Fitting an antibody to a carrier domain

How does an antibody cover a surface where oily leucines and phenylalanines lie beside charged arginines and exposed backbone? Nonpolar groups tend to favor burial, while polar ones need partners to replace the water they lose. That is the problem posed by this largely helical site on a carrier domain of linear gramicidin synthase subunit C, from Brevibacillus parabrevis.

Target sequence: EPRNQAEELIASIWSQVLGVEKVGIHDNFFELGGHSLLATRVISRLREVFGVEQSVRSIFEHPTIDAWSEQTAALQ

Starting antibody Fv: VH: QVQLVQSGAEVKKPGSSVKVSCKASGGTFSNAEVSWVRQAPGQGLEYLGWIVTLNGGTKYNEKFKGRVTITADKSTSTAYMELSSLRSEDTAVYYCARDLDIYDPDDFLKYWGQGTMVTVSS VL: DVVMTQSPLSLPVTLGQPASISCRSSQSLYFDPDDDLLYWFQQRPGQSPRRLIYKASNRSSGVPDRFSGSGSGTDFTLKISRVEAEDVGVYYCMQALHTPLTFGQGTKLEIK

Predicted complex (target, then binder):
Amino acid sequence: EPRNQAEELIASIWSQVLGVEKVGIHDNFFELGGHSLLATRVISRLREVFGVEQSVRSIFEHPTIDAWSEQTAALQ
Amino acid sequence: QVQLVQSGAEVKKPGSSVKVSCKASGGTFSNAEVSWVRQAPGQGLEYLGWIVTLNGGTKYNEKFKGRVTITADKSTSTAYMELSSLRSEDTAVYYCARDLDIYDPDDFLKYWGQGTMVTVSS
Amino acid sequence: DVVMTQSPLSLPVTLGQPASISCRSSQSLYFDPDDDLLYWFQQRPGQSPRRLIYKASNRSSGVPDRFSGSGSGTDFTLKISRVEAEDVGVYYCMQALHTPLTFGQGTKLEIK
Repeated sequence: EPRNQAEELIASIWSQVLGVEKVGIHDNFFELGGHSLLATRVISRLREVFGVEQSVRSIFEHPTIDAWSEQTAALQ
Repeated sequence: QVQLVQSGAEVKKPGSSVKVSCKASGGTFSNAEVSWVRQAPGQGLEYLGWIVTLNGGTKYNEKFKGRVTITADKSTSTAYMELSSLRSEDTAVYYCARDLDIYDPDDFLKYWGQGTMVTVSS
Repeated sequence: DVVMTQSPLSLPVTLGQPASISCRSSQSLYFDPDDDLLYWFQQRPGQSPRRLIYKASNRSSGVPDRFSGSGSGTDFTLKISRVEAEDVGVYYCMQALHTPLTFGQGTKLEIK
């Protein structure tokens, strides 16, 4: 499934940025130890991987991978 | 500019709980990262945890997990830190600190409250 | 937890002279070029902490230009080019890359 593969890539980016081995698609970025500075890094990495334009706001408003993926149509 | 005004000093007995408030004016409270830090008399700073007010996400220092609860009330622009099962070593000044707006991450921990002295004694 | 070690712990300085405080992290704070997540705070007697430097070298607004931060990776320095009486207090470094956030033990700056 395209969304499941995209969500695996997003989880990998979060894991790398947060230094956390496992990231579930329902885990809250900020409860995993993320804060606004790390959110900026995640957005930069997601832009590089998916070619999408997203702001730090998107992670705060949709702090789980499943919610973030749903909001971001460009994750084809 | 953000101003953080904390609740007044408290004297508590061992085994009880304390809930410190941190009211924000200025900035947008609905889009904030609010952290709590404490300082025992004559000692350094110790991080307790944070809350992201927009989504309610919290992260606690594992040393305090189980005894610390951090909450926020957007309608009153107030964050709270509650510490339960108080011990004498919890005697400290408790600070809240926050950004101006979460969309500018360079404001991380830029604004600090005046501190709330919590004294735990029998 | 990441241990932040400051040196010296006590720093008596003559007015008008430079001061330098070292902060060493037990783990690298490097994230991207110019993105070391190292912060410096000043706490004047009886006051709340005040953020001086963010991301190792960036001065917070309202902080005099006699304060500067430098360093990367695990070794960081706060410098005061000419100490003034109002600079008396305790200085803390803090790392913001690894959870939980941790502070150094503090450096007490005094006028001798």

All structures and binding outcomes here are predictions, with no affinity measurements behind them. Antibody residues are marked heavy or light, and numbering runs sequentially along each chain. Each variant is compared with the parent, the best design so far.

1. Problem: What does heavy G57→K/Y103→W do? Solution: The variant is less likely to bind, by the model. In the parent, heavy G57 in CDR-H2 grazes target N28 and E31, while heavy Y103 in CDR-H3 rests against target R57. Both replacements add bulk, but the variant cannot be placed reliably, so the cause stays open.

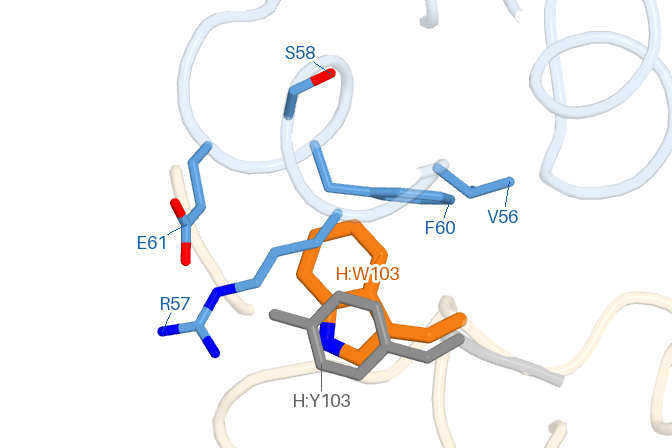
Heavy Y103→W, overlaid on the parent's pose near target R57 and F60, with the old side chain gray, the new one orange and target residues blue. Throughout, dashed lines are the polar contacts of just the one model drawn; the text follows the consensus of the predictions, so the two can differ.

2. Problem: How does heavy L54→Y/light D32→R fare? Solution: The model rates binding less likely. Heavy L54 in CDR-H2 touches target F60 and E61, and light D32 in CDR-L1 forms salt bridges with target R41 and R45. Reversing that charge plausibly creates repulsion, though the new pose is uncertain and the tyrosine may contribute.

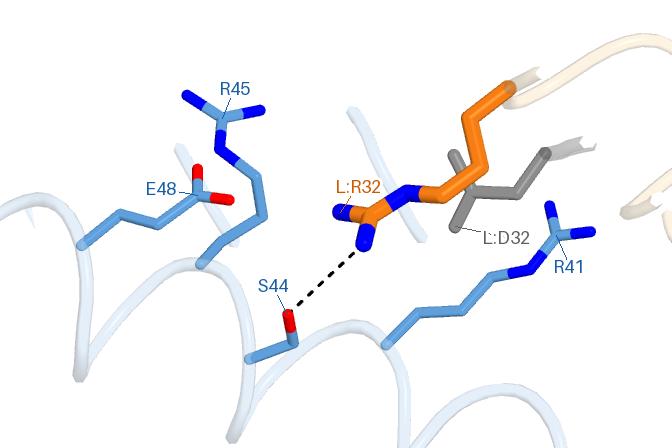
Light D32→R with target R41, S44, R45 and E48.

3. Problem: What follows from heavy P105→H/F108→M? Solution: Predicted binding becomes less likely. Both original CDR-H3 residues lie against target L37, with the proline also meeting S36 and the phenylalanine H35. Replacing them may spoil a close fit, but no dependable pose shows how.

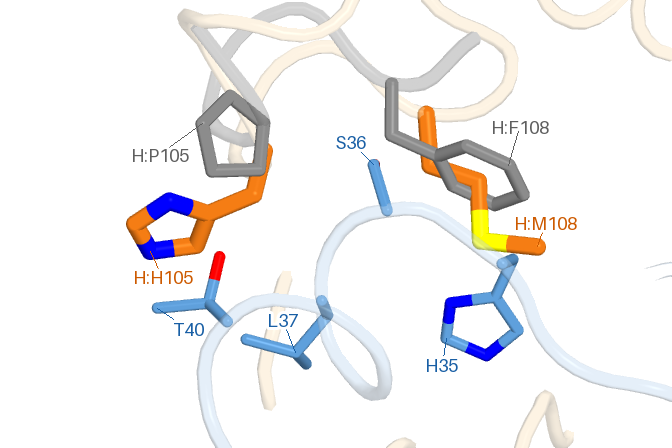
Heavy P105→H/F108→M with target H35, S36, L37 and T40.

4. Problem: What about heavy L54→I/light F31→L? Solution: This variant is more likely to bind, by the model, and becomes the parent. Heavy I54 keeps target F60 and lets go of E61. Light L31 in CDR-L1 gives up target V17 but retains L38 and R41, including a backbone hydrogen bond to the arginine. Both positions stay hydrophobic, and the contacts do not reveal which change helps.

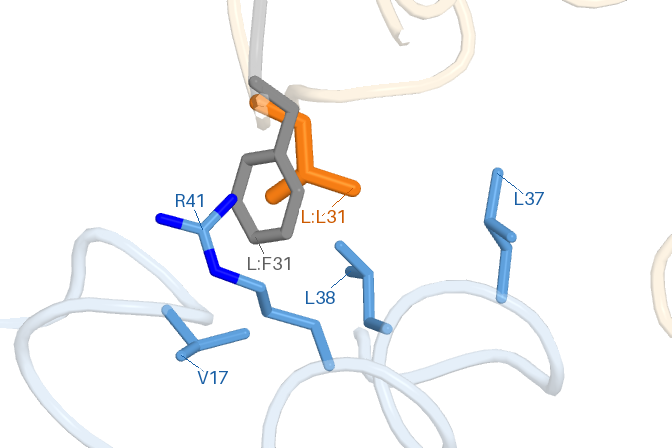
Light F31→L with target V17, L37, L38 and R41.

5. Problem: What does heavy I102→Y do? Solution: The modelled likelihood of binding is about the same, so the parent stays. This CDR-H3 tyrosine keeps target F60 and also reaches R57. Heavy E33 in CDR-H1 gains packing against target S36 and F60, while heavy Y103 loses touch with F60.

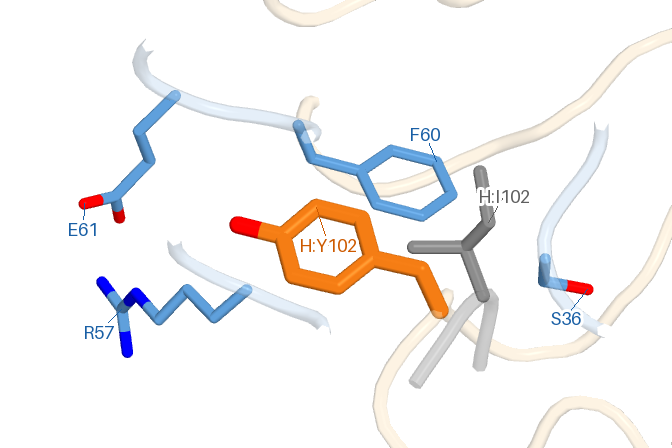
Heavy I102→Y with target S36, R57, F60 and E61.

6. Problem: How does heavy I102→Y/light A96→L fare? Solution: The model finds it far more likely to bind, and both changes carry forward. Heavy Y102 again spans target R57 and F60, and heavy Y103 gains a hydrogen bond to R57. Since the tyrosine alone makes little difference, the gain points to light L96 in CDR-L3, at least in this pairing. Its backbone hydrogen bond to target H35 is the one alanine already makes, so leucine may act indirectly, perhaps by steadying the loops.

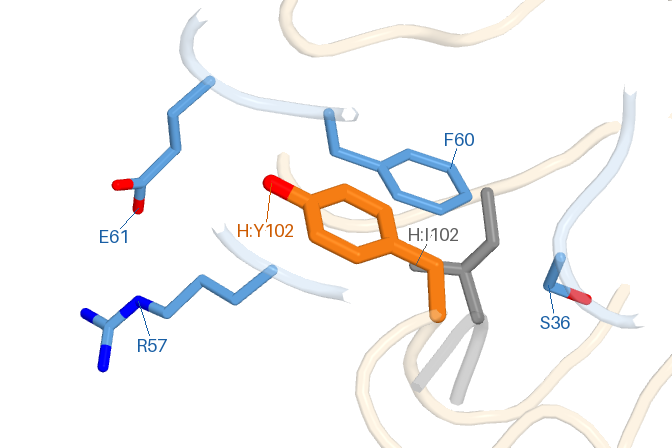
Heavy I102→Y beside target S36, R57, F60 and E61.

7. Problem: What happens with heavy Y102→A? Solution: Binding is about as likely as before, by the model, and the parent keeps its tyrosine. Alanine still touches target F60 but loses R57, while heavy Y103 trades its hydrogen bond to R57 for contact with F60. The ring at heavy 102 appears dispensable.

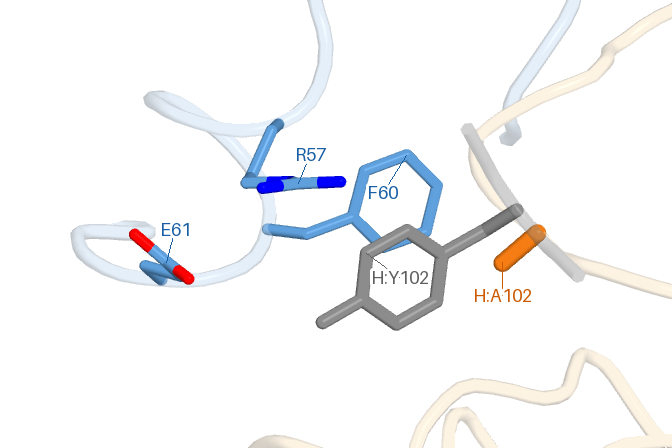
Heavy Y102→A with target R57, F60 and E61.

8. Problem: What comes of heavy P105→T/F108→Q? Solution: The variant is predicted to be far less likely to bind. Threonine retains target S36 and L37, and glutamine keeps H35 and L37 while adding hydrogen bonds to H35 and S36. However, light L37 loses target L38, and light Y39 loses target L37. The new bonds may not repay the cost of burying polar groups beside these leucines.

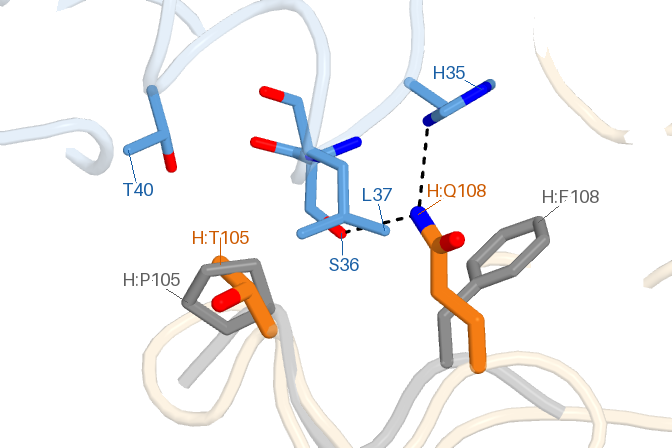
Heavy P105→T/F108→Q with target H35, S36, L37 and T40.

9. Problem: What about heavy P105→L/light D32→R? Solution: Binding becomes far less likely in the model. Heavy L105 shifts from target S36 and L37 to T40 and V56. Light R32 loses the salt bridge to target R41 and only skims the surface. Both variants carrying this charge reversal do poorly, which suggests repulsion, although neither tests it alone.

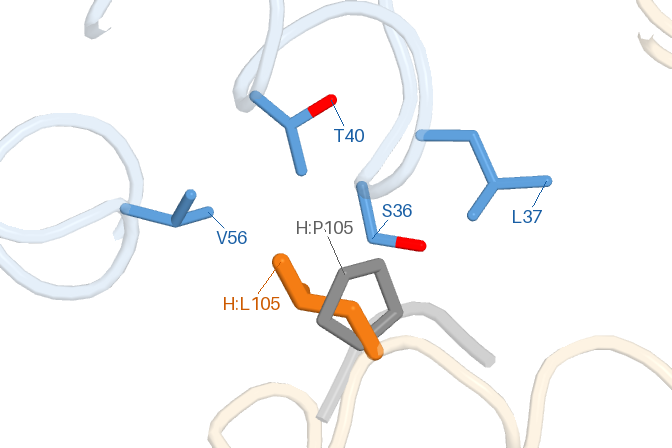
Heavy P105→L with target S36, L37, T40 and V56.

10. Problem: What does light L96→N do? Solution: By the model, this single change makes binding far less likely. Asparagine preserves the backbone hydrogen bond to target H35 and adds packing there, but heavy F108 loses both target H35 and L37. A polar side chain here seems to disturb neighboring packing, which fits a supporting role for leucine.

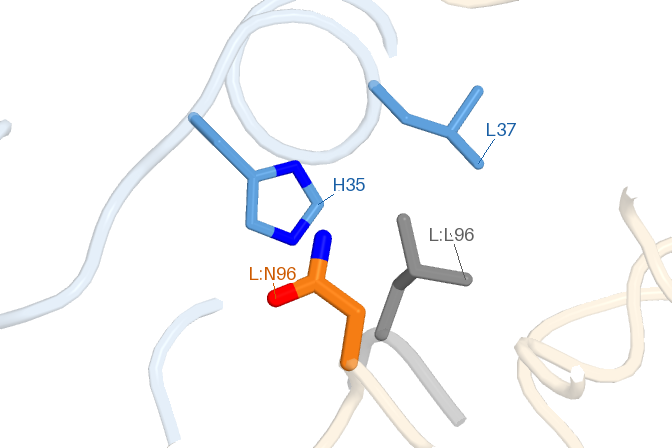
Light L96→N with target H35 and L37.

11. Problem: How does heavy K59→Y fare? Solution: The predicted chance of binding is essentially unchanged, and the parent stands. Either side chain at this CDR-H2 position lies against target G33, so the contact apparently needs no positive charge. Elsewhere, light L37 slips off target L38.

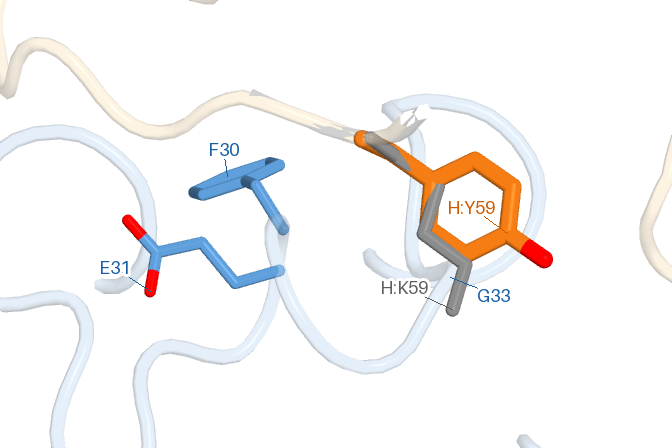
Heavy K59→Y with target F30, E31 and G33.

12. Problem: What happens with heavy Y103→M? Solution: The model judges the variant more likely to bind, making it the parent. Methionine stays against target R57 without the tyrosine's hydrogen bond, while light L37 and Y39 lose packing against target L38 and L37, respectively. A flexible nonpolar chain may suit the arginine's hydrocarbon stem, but the contacts alone do not explain the gain.

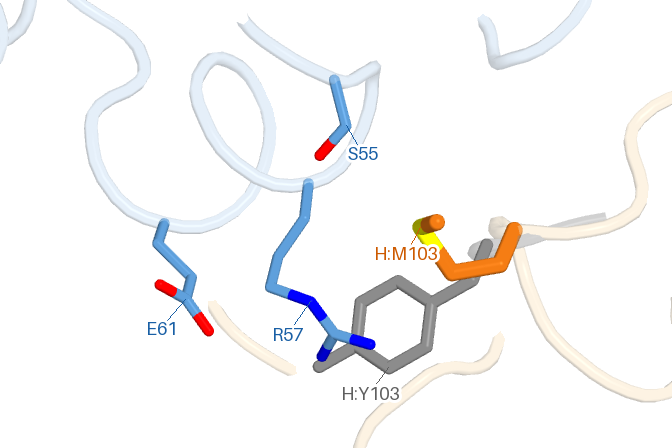
Heavy Y103→M with target S55, R57 and E61.

13. Problem: What follows from heavy G56→R/light Y39→E? Solution: This pair is less likely to bind, by the model. Heavy 56 in CDR-H2 only brushes target E31 as either residue, forming no salt bridge. Light E39 in CDR-L1 loses the tyrosine's faint contact with target L37. A charge near that leucine may be costly, as may losing glycine's flexibility.

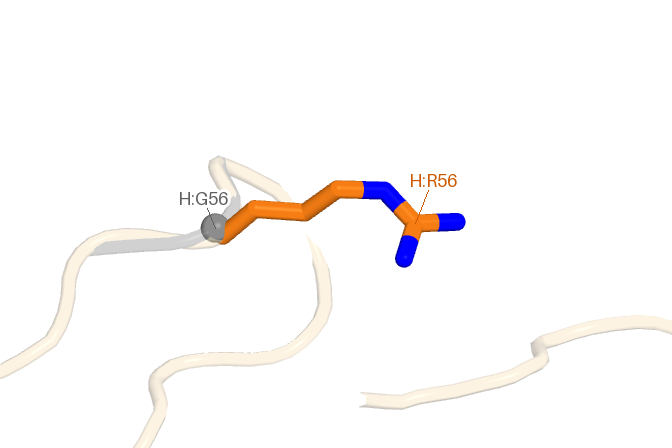
Heavy G56→R, with no target residue near enough to draw.

14. Problem: What does heavy Y102→K/light L96→E do? Solution: The model makes binding far less likely and offers no trustworthy pose. In the parent, heavy Y102 covers target R57 and F60, and the light L96 backbone bonds to target H35. Lysine could repel the arginine, and glutamate could upset packing as asparagine seems to, but their effects cannot be separated.

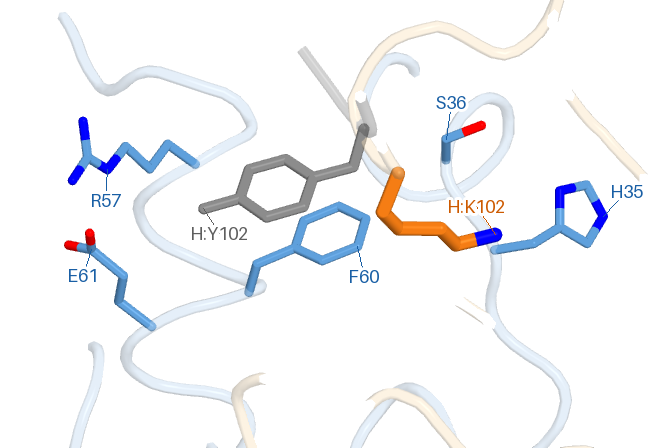
Heavy Y102→K with target H35, S36, R57, F60 and E61.

15. Problem: How does heavy M103→F/P105→I fare? Solution: It is far less likely to bind, according to the model. Heavy F103 still meets target R57, whereas heavy I105 keeps target S36 but exchanges L37 for T40. Every variant replacing this proline does poorly, suggesting that its compact, rigid ring matters, though a second change always accompanies it.

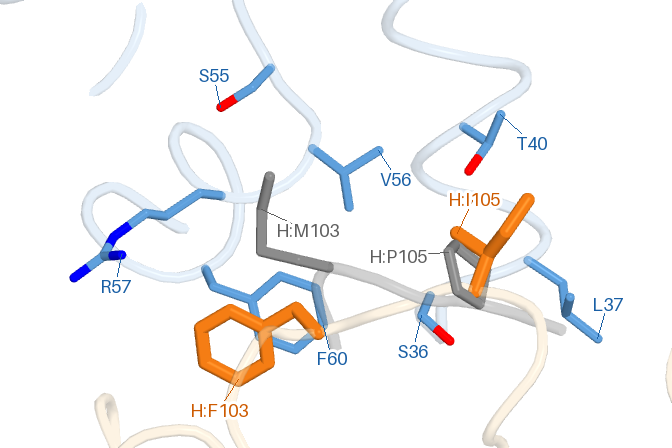
Heavy M103→F/P105→I with target S36, L37, T40 and R57.

The best design is variant 12, which carries heavy L54→I/I102→Y/Y103→M and light F31→L/A96→L. By the model, it is far more likely to bind than the start, and its interface is confidently predicted.

Final sequence: VH: QVQLVQSGAEVKKPGSSVKVSCKASGGTFSNAEVSWVRQAPGQGLEYLGWIVTINGGTKYNEKFKGRVTITADKSTSTAYMELSSLRSEDTAVYYCARDLDYMDPDDFLKYWGQGTMVTVSS VL: DVVMTQSPLSLPVTLGQPASISCRSSQSLYLDPDDDLLYWFQQRPGQSPRRLIYKASNRSSGVPDRFSGSGSGTDFTLKISRVEAEDVGVYYCMQLLHTPLTFGQGTKLEIK

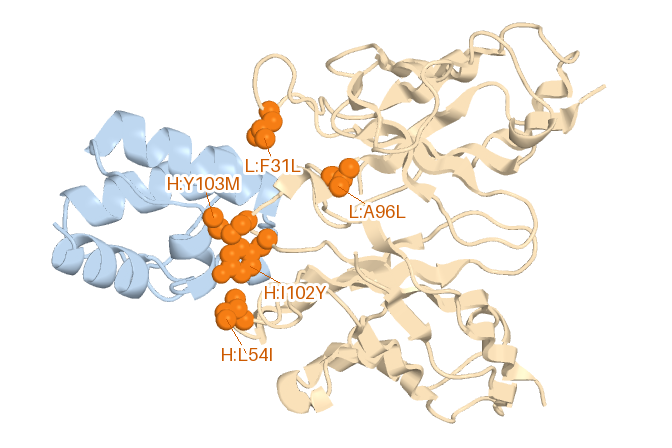
The final complex, with the target pale blue, the antibody pale orange and side chains that differ from the start as orange spheres.

For this target, the predictions favor nonpolar packing around a few polar anchors. Along target H35 to L38, that means proline at heavy 105, phenylalanine at heavy 108 and leucines at light 31, 37 and 96, with the clearest evidence for light 96. Around target F30, R57 and F60, the preferred design uses hydrophobic heavy V52 and I54 and a flexible methionine at heavy 103. Heavy 102 accepts tyrosine or alanine, and heavy 59 lysine or tyrosine.

The modelled anchors include light D32 paired with target R41 and the light 96 backbone bonded to target H35. Heavy E33 also hydrogen-bonds to target S36, and heavy W50 and N55 to the backbones of target F30 and F60, though no variant tests those residues. The predictions argue against a polar side chain at light 96 and, less directly, against positive charge at light 32 or replacing heavy P105 and F108. Extra hydrogen bonds alone do not make predicted binding more likely.